Biochemist: The site we want to cover on this target, an acyltransferase from Bacillota, poses an awkward chemical problem. It is a mostly helical surface where greasy side chains lie among lysines and arginines, with a short loop alongside that adds another lysine and a histidine. A binder has to bury the grease and still answer all that positive charge.
The target sequence is MKIKDSVKVTLGRIRVRIFGVSAGSGVYIGKHCSLKGKQRITLDDSVIIRPYVQIWSGGGAVRIGEGSEVGERCRISIANSLKIGKKVLLSPNVYITDCDHEYRNVVVPVIDQGIVQKGQKVSIGDGSYIGINAVIVGNVEIGKHCVIGANSVVTKDVPDYSVAVGSPAKVIKKIN
The starting binder, a 63-residue minibinder and our first reference, is MTEEEMEKFLKSEVLRVKLLKDDKKIDIYFFPNGDYSEKLTVPSDADDDEILNKIEDFYDEYN

Here is the predicted structure of the unmutated complex.
Amino acid sequence: MKIKDSVKVTLGRIRVRIFGVSAGSGVYIGKHCSLKGKQRITLDDSVIIRPYVQIWSGGGAVRIGEGSEVGERCRISIANSLKIGKKVLLSPNVYITDCDHEYRNVVVPVIDQGIVQKGQKVSIGDGSYIGINAVIVGNVEIGKHCVIGANSVVTKDVPDYSVAVGSPAKVIKKIN
Amino acid sequence: MTEEEMEKFLKSEVLRVKLLKDDKKIDIYFFPNGDYSEKLTVPSDADDDEILNKIEDFYDEYN
């Protein structure tokens, strides 16, 4: 466990009980987190949720795999499905959503068109690293052992063992 | 989680707290290293997460 302060470890484990989410052993939840839709959120063994994280499920399952870490101020808003694999590192301030606003009816304001949502889901493969301030939105599969650069906007799939950067993110090299 | 359970989990030489609740408020008394240091007050309807956040904010500021 990467958290060394025994008082903070104790407090973070108490929060698992307070929130009542489905959690494996050794799960830690930092201060000032907001978990909504707890019956749809599963945190596997040794998952670390850093302070000020929001995980809001409006209907879809959220699963975070063993040993993964969600950095401070990350926001996750899921209507359909999010699967984060094992040992994934989300840097601070990452935003993940599987929702887009519908906008194609030109006679209705966008705010009144709702979300585009059927079948969209997000997954992040084992061992991947998501850089600070990245945005992952829509229907996106990020493969295993990927590196997503800081401030990137990922709207399309990223193959296994790839580095992707930019807005919109593009693969710039393979990691063997 | 009861107030008694919370106090039991938070009792340590570094972070000792006491909760006193009445109809309108919850007072949180902090005894770092055994000596009284500070009191914080929250509304009586504060949930366990609010209370725990206040306690951890104090701990982080003190240390």
């Amino acid at each position: 466990m990467k958290i060394k302060d025994s008082v903070k470890v104790t407090l973070g484990r108490i929060r698992v009980r307070i929130f009542g989410v489905s959690a494996g052993s050794g799960v830690y939840i930092g201060k000032h987190c907001s978990l909504k839709g707890k019956q749809r959120i599963t945190l596997d063994d040794s998952v670390i949720i850093r302070p000020y994280v929001q995980i809001w499920s409006g209907g879809g399952a959220v699963r975070i795999g063993e040993g993964s870490e969600v950095g401070e101020r990350c926001r996750i808003s899921i209507a359909n499905s999010l699967k984060i694999g094992k040992k994934v590192l989300l840097s601070p301030n990452v935003y993940i959503t599987d929702c887009d606003h519908e906008y194609r009816n030109v006679v209705v304001p966008v705010i009144d068109q709702g979300i585009v949502q059927k079948g969209q889901k997000v997954s992040i493969g084992d061992g991947s690293y998501i850089g600070i301030n990245a945005v992952i939105v829509g229907n996106v599969e990020i493969g295993k052992h990927c590196v997503i650069g800081a401030n990137s906007v990922v709207t399309k799939d990223v193959p296994d063992y790839s580095v992707a950067v930019g807005s919109p993110a593009k693969v710039i090299k393979k990691i063997n | 989680m009861t107030e008694e359970e919370m106090e039991k989990f938070l009792k340590s030489e570094v972070l000792r707290v006491k909760l006193l609740k009445d109809d309108k408020k919850i007072d949180i008394y902090f005894f770092p290293n055994g000596d009284y240091s500070e009191k914080l007050t929250v509304p009586s309807d504060a949930d366990d997460d609010e209370i725990l956040n206040k306690i951890e904010d104090f701990y982080d500021e003190y240390n």

Structural biologist: The structures and binding outcomes here all come from a structure prediction model; none was measured. In the starting pose, the binder's helix 2 does most of the work. Its Leu52 sits on target Ile14 and Ile18, while Glu56, Asp57 and Asp60 pair with target Lys8, Arg15 and Lys31.

Biochemist: Take L10T in helix 1 with N53K in helix 2. Does the variant bind better or worse than the reference?

Structural biologist: Far worse; binding is predicted to drop sharply, so the reference stays. Binder Leu10 only grazes target Leu11, but Asn53 hydrogen-bonds to target Arg15 and the backbone of His32. The variant settles into no reliable pose, so there are no new contacts to read. Lys53 would bring positive charge towards Arg15, which may be part of the trouble.

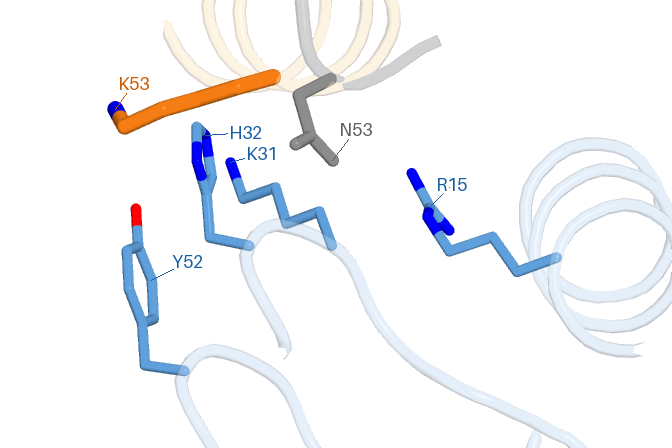
N53K, with the old side chain in gray, the new one in orange and target residues including Arg15, Lys31 and His32 in blue; the variant is laid onto the earlier design's pose. Only one of the repeated predictions is pictured each time, with dashes for its possible hydrogen bonds; the text goes by what most predictions agree on, which may be fewer bonds.

Biochemist: Would E56D and D57E, neighbours in helix 2, hurt how the binder sticks?

Structural biologist: Yes, the pair is predicted to hurt, and the reference is unchanged. Asp56 keeps its salt bridges with target Lys8 and Arg15. Glu57 keeps a hydrogen bond to His32 but loses the salt bridge with Lys31. Both residues stay acidic, so side-chain length probably matters here.

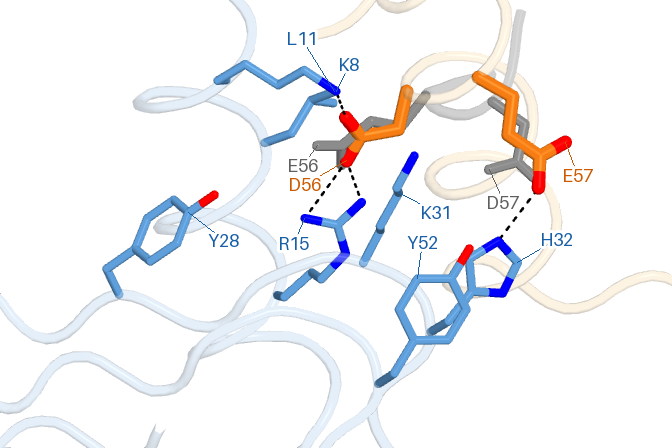
E56D and D57E beside target Lys8, Arg15, Lys31 and His32.

Biochemist: How do F9W, in helix 1, and N53H look together?

Structural biologist: Poor; binding is predicted to weaken, and neither mutation is kept. Trp9 still covers target Ile14 and adds Thr10. His53 touches Lys31 and His32 but makes neither of Asn53's hydrogen bonds, and binder Asp57 loses its hold on His32. Those lost polar contacts may outweigh what the larger ring gains.

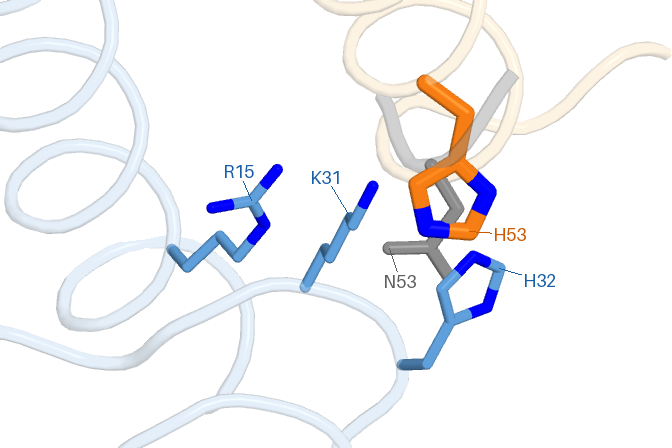
N53H beside target Arg15, Lys31 and His32.

Biochemist: Next, M1F in the leading loop and E5A in helix 1. Is that variant predicted to be the better binder?

Structural biologist: No, it is predicted to be comparable, so the reference stays. Phe1 rests on target Ile14 just as Met1 does. Glu5 only brushes target Arg17 in this reference, so Ala5 gives up little. One greasy residue replacing another fits a flat result.

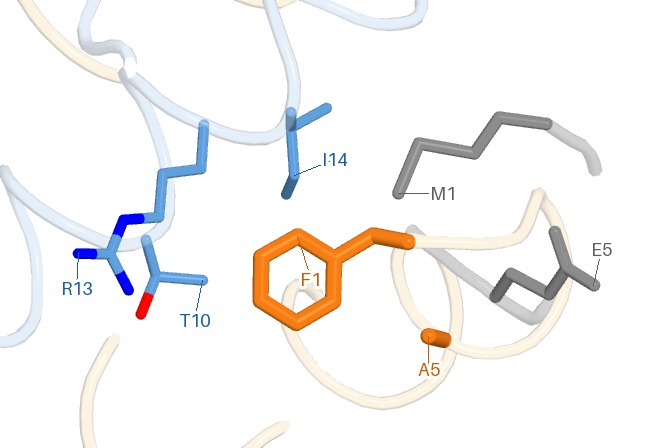
M1F and E5A near target Thr10, Arg13 and Ile14, with the old binder laid onto the new pose.

Biochemist: What's the binding outcome of D49I with Y62L, both in helix 2?

Structural biologist: A predicted improvement, and both mutations carry forward into a new reference. Asp49 has only faint contacts, whereas Ile49 packs against target Arg15, Ile18 and Phe19. Residue 62 has no steady contact before or after. The gain comes even though binder Asn53 loses its hydrogen bond to Arg15 and Tyr59 loses one to target Asp5. A greasy side chain plausibly suits Ile18 and Phe19 better than an acid does, though the trial doesn't separate the two mutations.

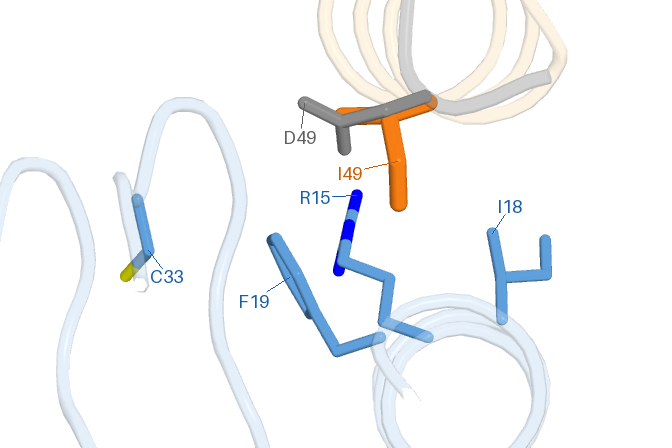
D49I beside target Arg15, Ile18, Phe19 and Cys33.

Biochemist: On that reference, is L15K, in the loop after helix 1, plus E56Q an improvement?

Structural biologist: No, it's a large predicted step backward, and the reference holds. Binder Leu15 packs against target Val7, Thr10 and Leu11, and Glu56 bridges Lys8 and Arg15. The variant has no dependable pose to compare. Likely, Lys15 puts charge where grease was buried, while Gln56 gives up a negative charge facing two positive ones.

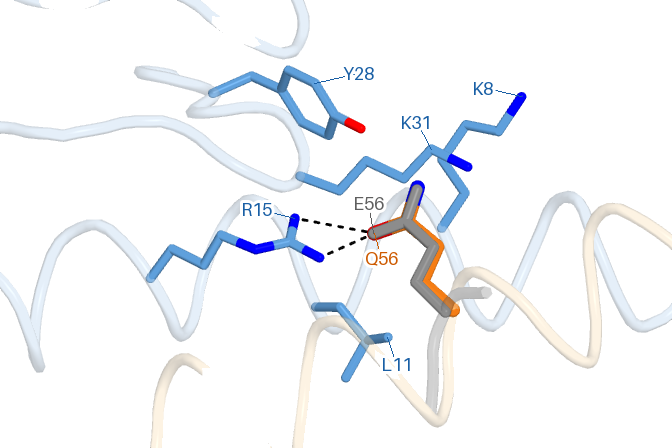
E56Q beside target Lys8, Leu11, Arg15 and Lys31.

Biochemist: E56F with Y59M, then, both in helix 2: better or worse than the reference?

Structural biologist: Far worse, by prediction, so neither is adopted. Glu56 has the same salt bridges to lose, and Tyr59 packs on target Val7. Again the model finds no trustworthy placement. Phe56 cannot pair with Lys8 or Arg15, which may contribute, but the share due to Y59M is unknown.

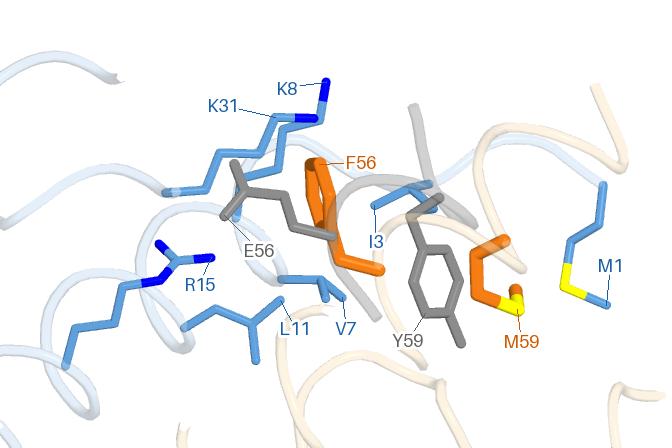
E56F and Y59M beside target Val7, Lys8, Leu11 and Arg15.

Biochemist: Would L15I, L40I in strand 3 and N53D hurt binding?

Structural biologist: No, the set is predicted to help, and all three mutations join the reference. Ile15 keeps Leu15's contacts with target Val7, Thr10 and Leu11, and residue 40 has no steady contact either way. Asp53 keeps its hold on Lys31 and His32 and adds a salt bridge with Arg15. Negative charge facing that arginine is a reasonable explanation, but the three changes weren't separated.

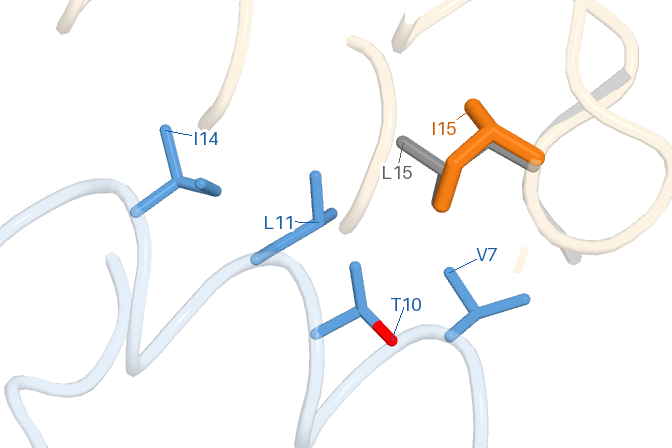
L15I beside target Val7, Thr10, Leu11 and Ile14.

Biochemist: How does the trio F9H, V14K and I49Y look? Residue 14 is in the loop beside residue 15.

Structural biologist: Very poor; binding is predicted to fall a long way, and the reference stands. His9 keeps target Ile14 and gains a hydrogen bond to Arg17 but leaves Thr10 and Leu11. Lys14 loses Val14's contact with Ser6. Tyr49 keeps Ile18 and Phe19, drops Arg15 and hydrogen-bonds to Lys38. Binder Glu5 also loses its salt bridge with Arg17. Adding polar or charged groups at greasy positions probably costs more than the new hydrogen bonds return.

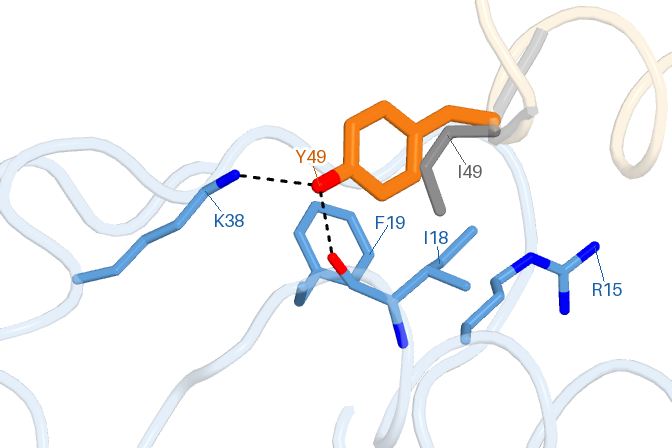
I49Y beside target Arg15, Ile18, Phe19 and Lys38.

Biochemist: Is the L52F and E56Y variant, both in helix 2, predicted to be the better binder?

Structural biologist: No, it is predicted to be far worse, and the reference is kept. Leu52 covers target Ile14 and Ile18, while Glu56 bridges Arg15 and lies against Lys8, Leu11 and Lys31. The variant yields no firm pose. Tyr56 lacks the acid's charge, a likely handicap, and the bulkier Phe52 may not fit.

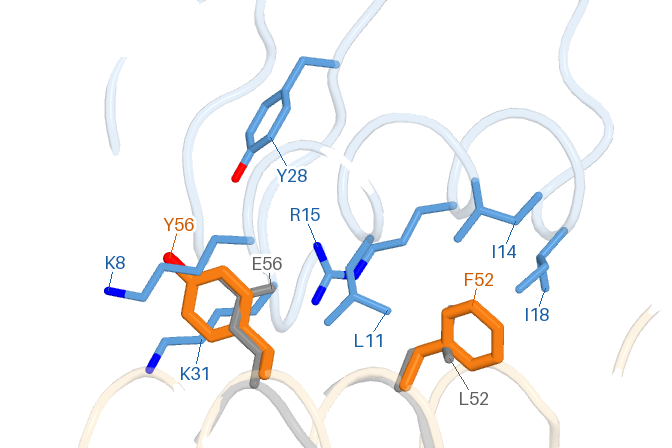
L52F and E56Y beside target Lys8, Ile14, Arg15 and Ile18.

Biochemist: And the outcome of M1H with E56I?

Structural biologist: A large predicted reduction, so the reference doesn't change. Met1 now packs on target Ile14 and Arg17, and Glu56 is as before. With no settled pose, the new contacts can't be judged. Ile56 is greasy but uncharged, so it cannot replace the salt bridge with Arg15.

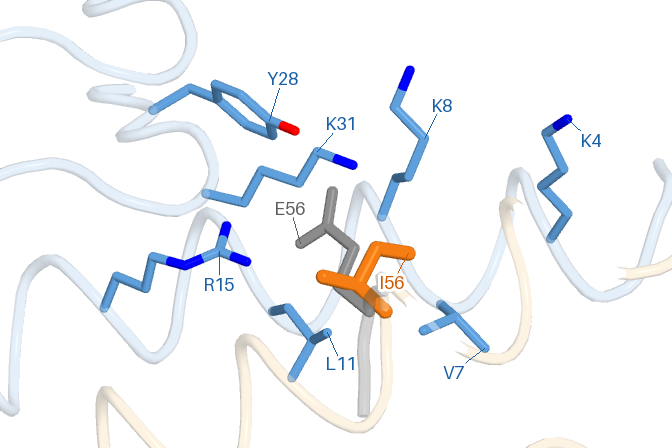
E56I beside target Lys8, Leu11, Arg15 and Lys31.

Biochemist: Is E5K, F9Y and D53T, taken together, an improvement over the reference?

Structural biologist: No, it's predicted to be far worse, and none of the three is kept. Lys5 loses Glu5's salt bridge with target Arg17. Tyr9 holds Ile14 but not Thr10 or Leu11. Thr53 retains only packing on His32, without the salt bridge to Arg15. Two acids facing arginines disappear together, which probably explains much of the drop.

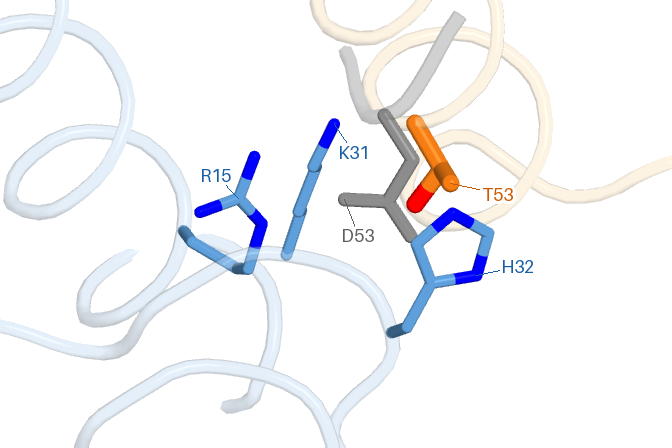
D53T beside target Arg15, Lys31 and His32.

Biochemist: Try F9Y again, this time with M1K. Better or worse?

Structural biologist: Worse; binding is predicted to drop, and the reference remains. Lys1 has no steady contact where Met1 packed on target Ile14 and Arg17. Tyr9 again keeps only Ile14, and binder Ile15 slips off Val7 and Thr10. A lysine near Arg17 is an unfavourable charge pairing, and Tyr9's added polarity may not suit a greasy pocket.

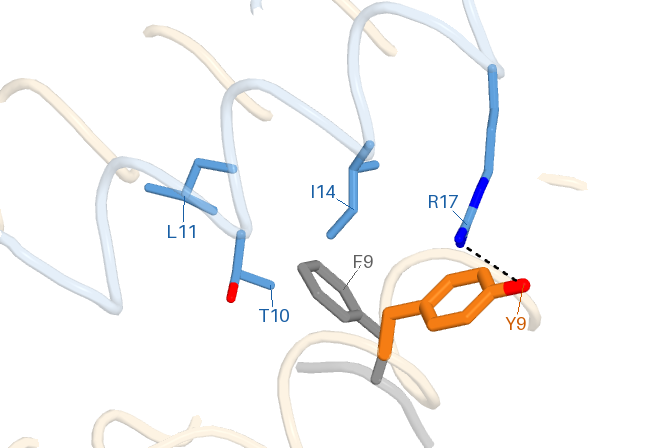
F9Y beside target Thr10, Leu11, Ile14 and Arg17.

Biochemist: Would I15F in the loop and Y59H in helix 2 hurt?

Structural biologist: Yes, they're predicted to hurt, so the reference stays put. Phe15 touches the same target residues as Ile15: Val7, Thr10 and Leu11. His59 keeps Val7 and gains a hydrogen bond to Asp5. Elsewhere, binder Glu5 loses its salt bridge with Arg17, while Glu56 gains one with Lys8. These contacts don't clearly explain the loss.

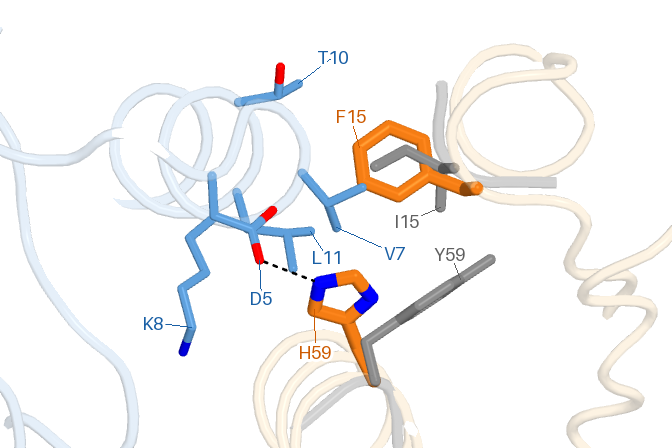
I15F and Y59H beside target Asp5, Val7, Thr10 and Leu11.

Biochemist: How do F9I and I49N look?

Structural biologist: Poor; weaker binding is predicted, and neither goes forward. Ile9 reaches only target Ile14, no longer Thr10 or Leu11. Asn49 still meets Ile18 and Phe19 but not Arg15. Met1 and Glu5 also lose their contacts with the target. A smaller side chain at 9 and a polar one at 49 plausibly cover the grease less well.

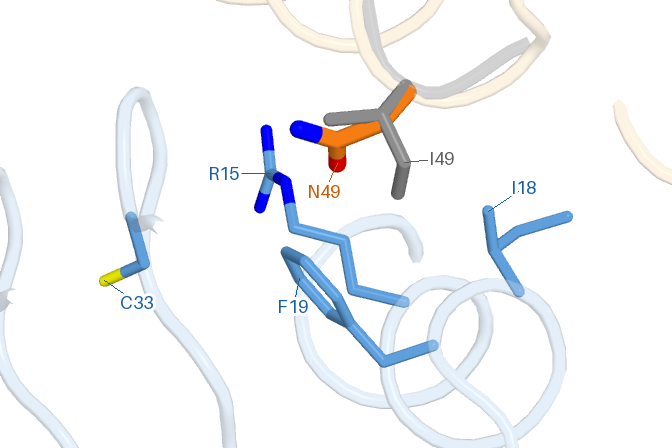
I49N beside target Arg15, Ile18, Phe19 and Cys33.

Biochemist: Is the variant with V14I, L52A and Y59M predicted to be the better binder?

Structural biologist: No, far worse is the prediction, and the reference survives. Ile14 of the binder trades target Ser6 for Ile3, and Met59 holds Val7 and adds Lys4. Ala52, however, loses both Ile14 and Ile18 of the target. Alanine is probably too small to fill leucine's place, though three mutations changed at once.

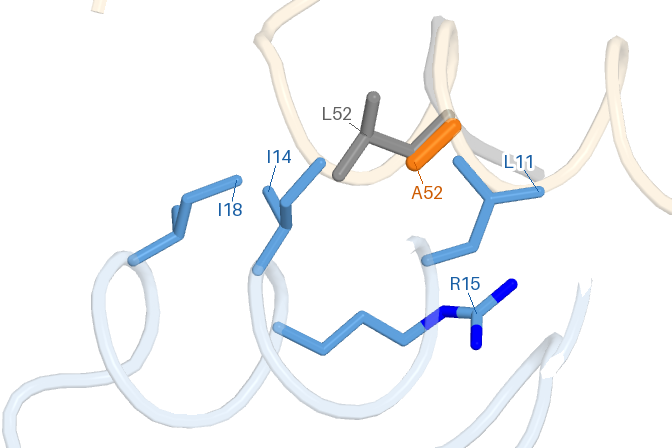
L52A beside target Leu11, Ile14, Arg15 and Ile18.

Biochemist: What's the outcome of D48N, L52F and D57V, all in helix 2?

Structural biologist: Another large predicted reduction, with nothing carried forward. Asn48 barely meets target Ile18, where Asp48 packs. Phe52 keeps Ile14 but swaps Ile18 for Leu11. Val57 loses both the salt bridge with Lys31 and the hydrogen bond to His32. Valine has no charge to offer that lysine, a likely part of the cost.

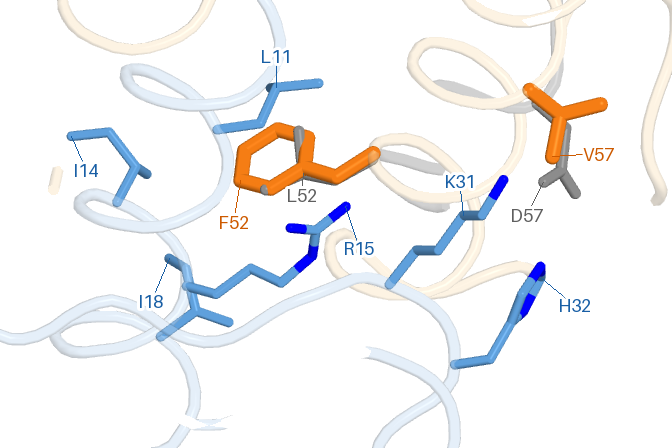
L52F and D57V beside target Ile14, Ile18, Lys31 and His32.

Biochemist: Is K11A in helix 1 with D60E near the end of helix 2 an improvement over the reference?

Structural biologist: Yes, a predicted improvement, and both mutations enter the reference. Residue 11 has no steady contact before or after. Oddly, Asp60's salt bridges with target Lys8 and Lys31 give way to faint contacts from Glu60 with Lys4 and Lys31. Val14 gains Thr10 and Tyr59 gains Lys4, but Leu52 loses Ile14. The contacts don't really account for the gain.

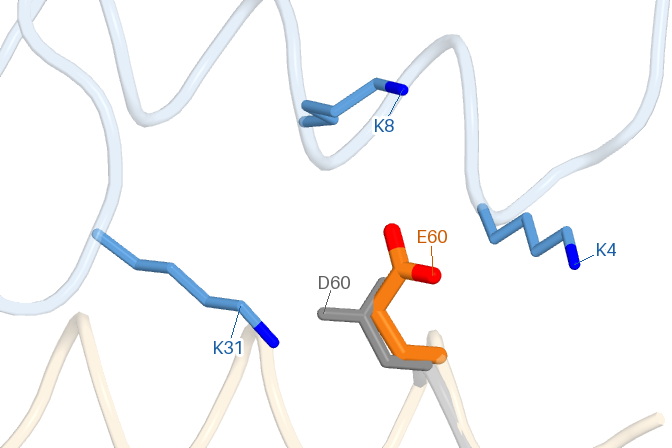
D60E beside target Lys4, Lys8 and Lys31.

Biochemist: So which design finishes as the best overall?

Structural biologist: This one, with D49I, Y62L, L15I, L40I, N53D, K11A and D60E. It is predicted to bind far better than the start, with a confidently modelled interface.
The final binder sequence is MTEEEMEKFLASEVIRVKLLKDDKKIDIYFFPNGDYSEKITVPSDADDIEILDKIEDFYEELN

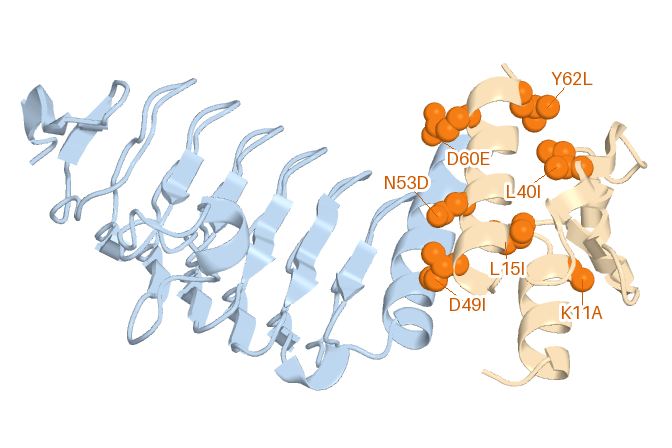
The whole final complex, with the target in pale blue, the binder in pale orange and the side chains that differ from the start as orange spheres.

Biochemist: What, then, does this target want from a binder?

Structural biologist: The predictions favor a greasy core with acids around it. Phe9 is the choice to keep over target Thr10, Leu11 and Ile14: Trp, His, Tyr and Ile all appear in weaker variants. Leu52 belongs by Ile18, since Phe and Ala both feature in large losses. Ile suits position 49, against Ile18 and Phe19, and also position 15, against Val7, Thr10 and Leu11. Met1 can apparently become Phe, but His and Lys there come with losses.

Biochemist: And the charged part?

Structural biologist: Keep Glu56 facing Lys8 and Arg15, because Asp, Gln, Phe, Tyr and Ile all accompany weaker predicted binding. Keep Asp57 for Lys31 and His32, and Asp53 for Arg15 and His32. Glu5 is useful opposite Arg17, although losing it cost nothing noticeable when it barely touched. Avoid adding lysines beside the target's own basic residues, and avoid polar replacements in the greasy core. Every trial combined mutations, so these are well-supported habits rather than isolated effects, and the benefit of D60E remains unexplained.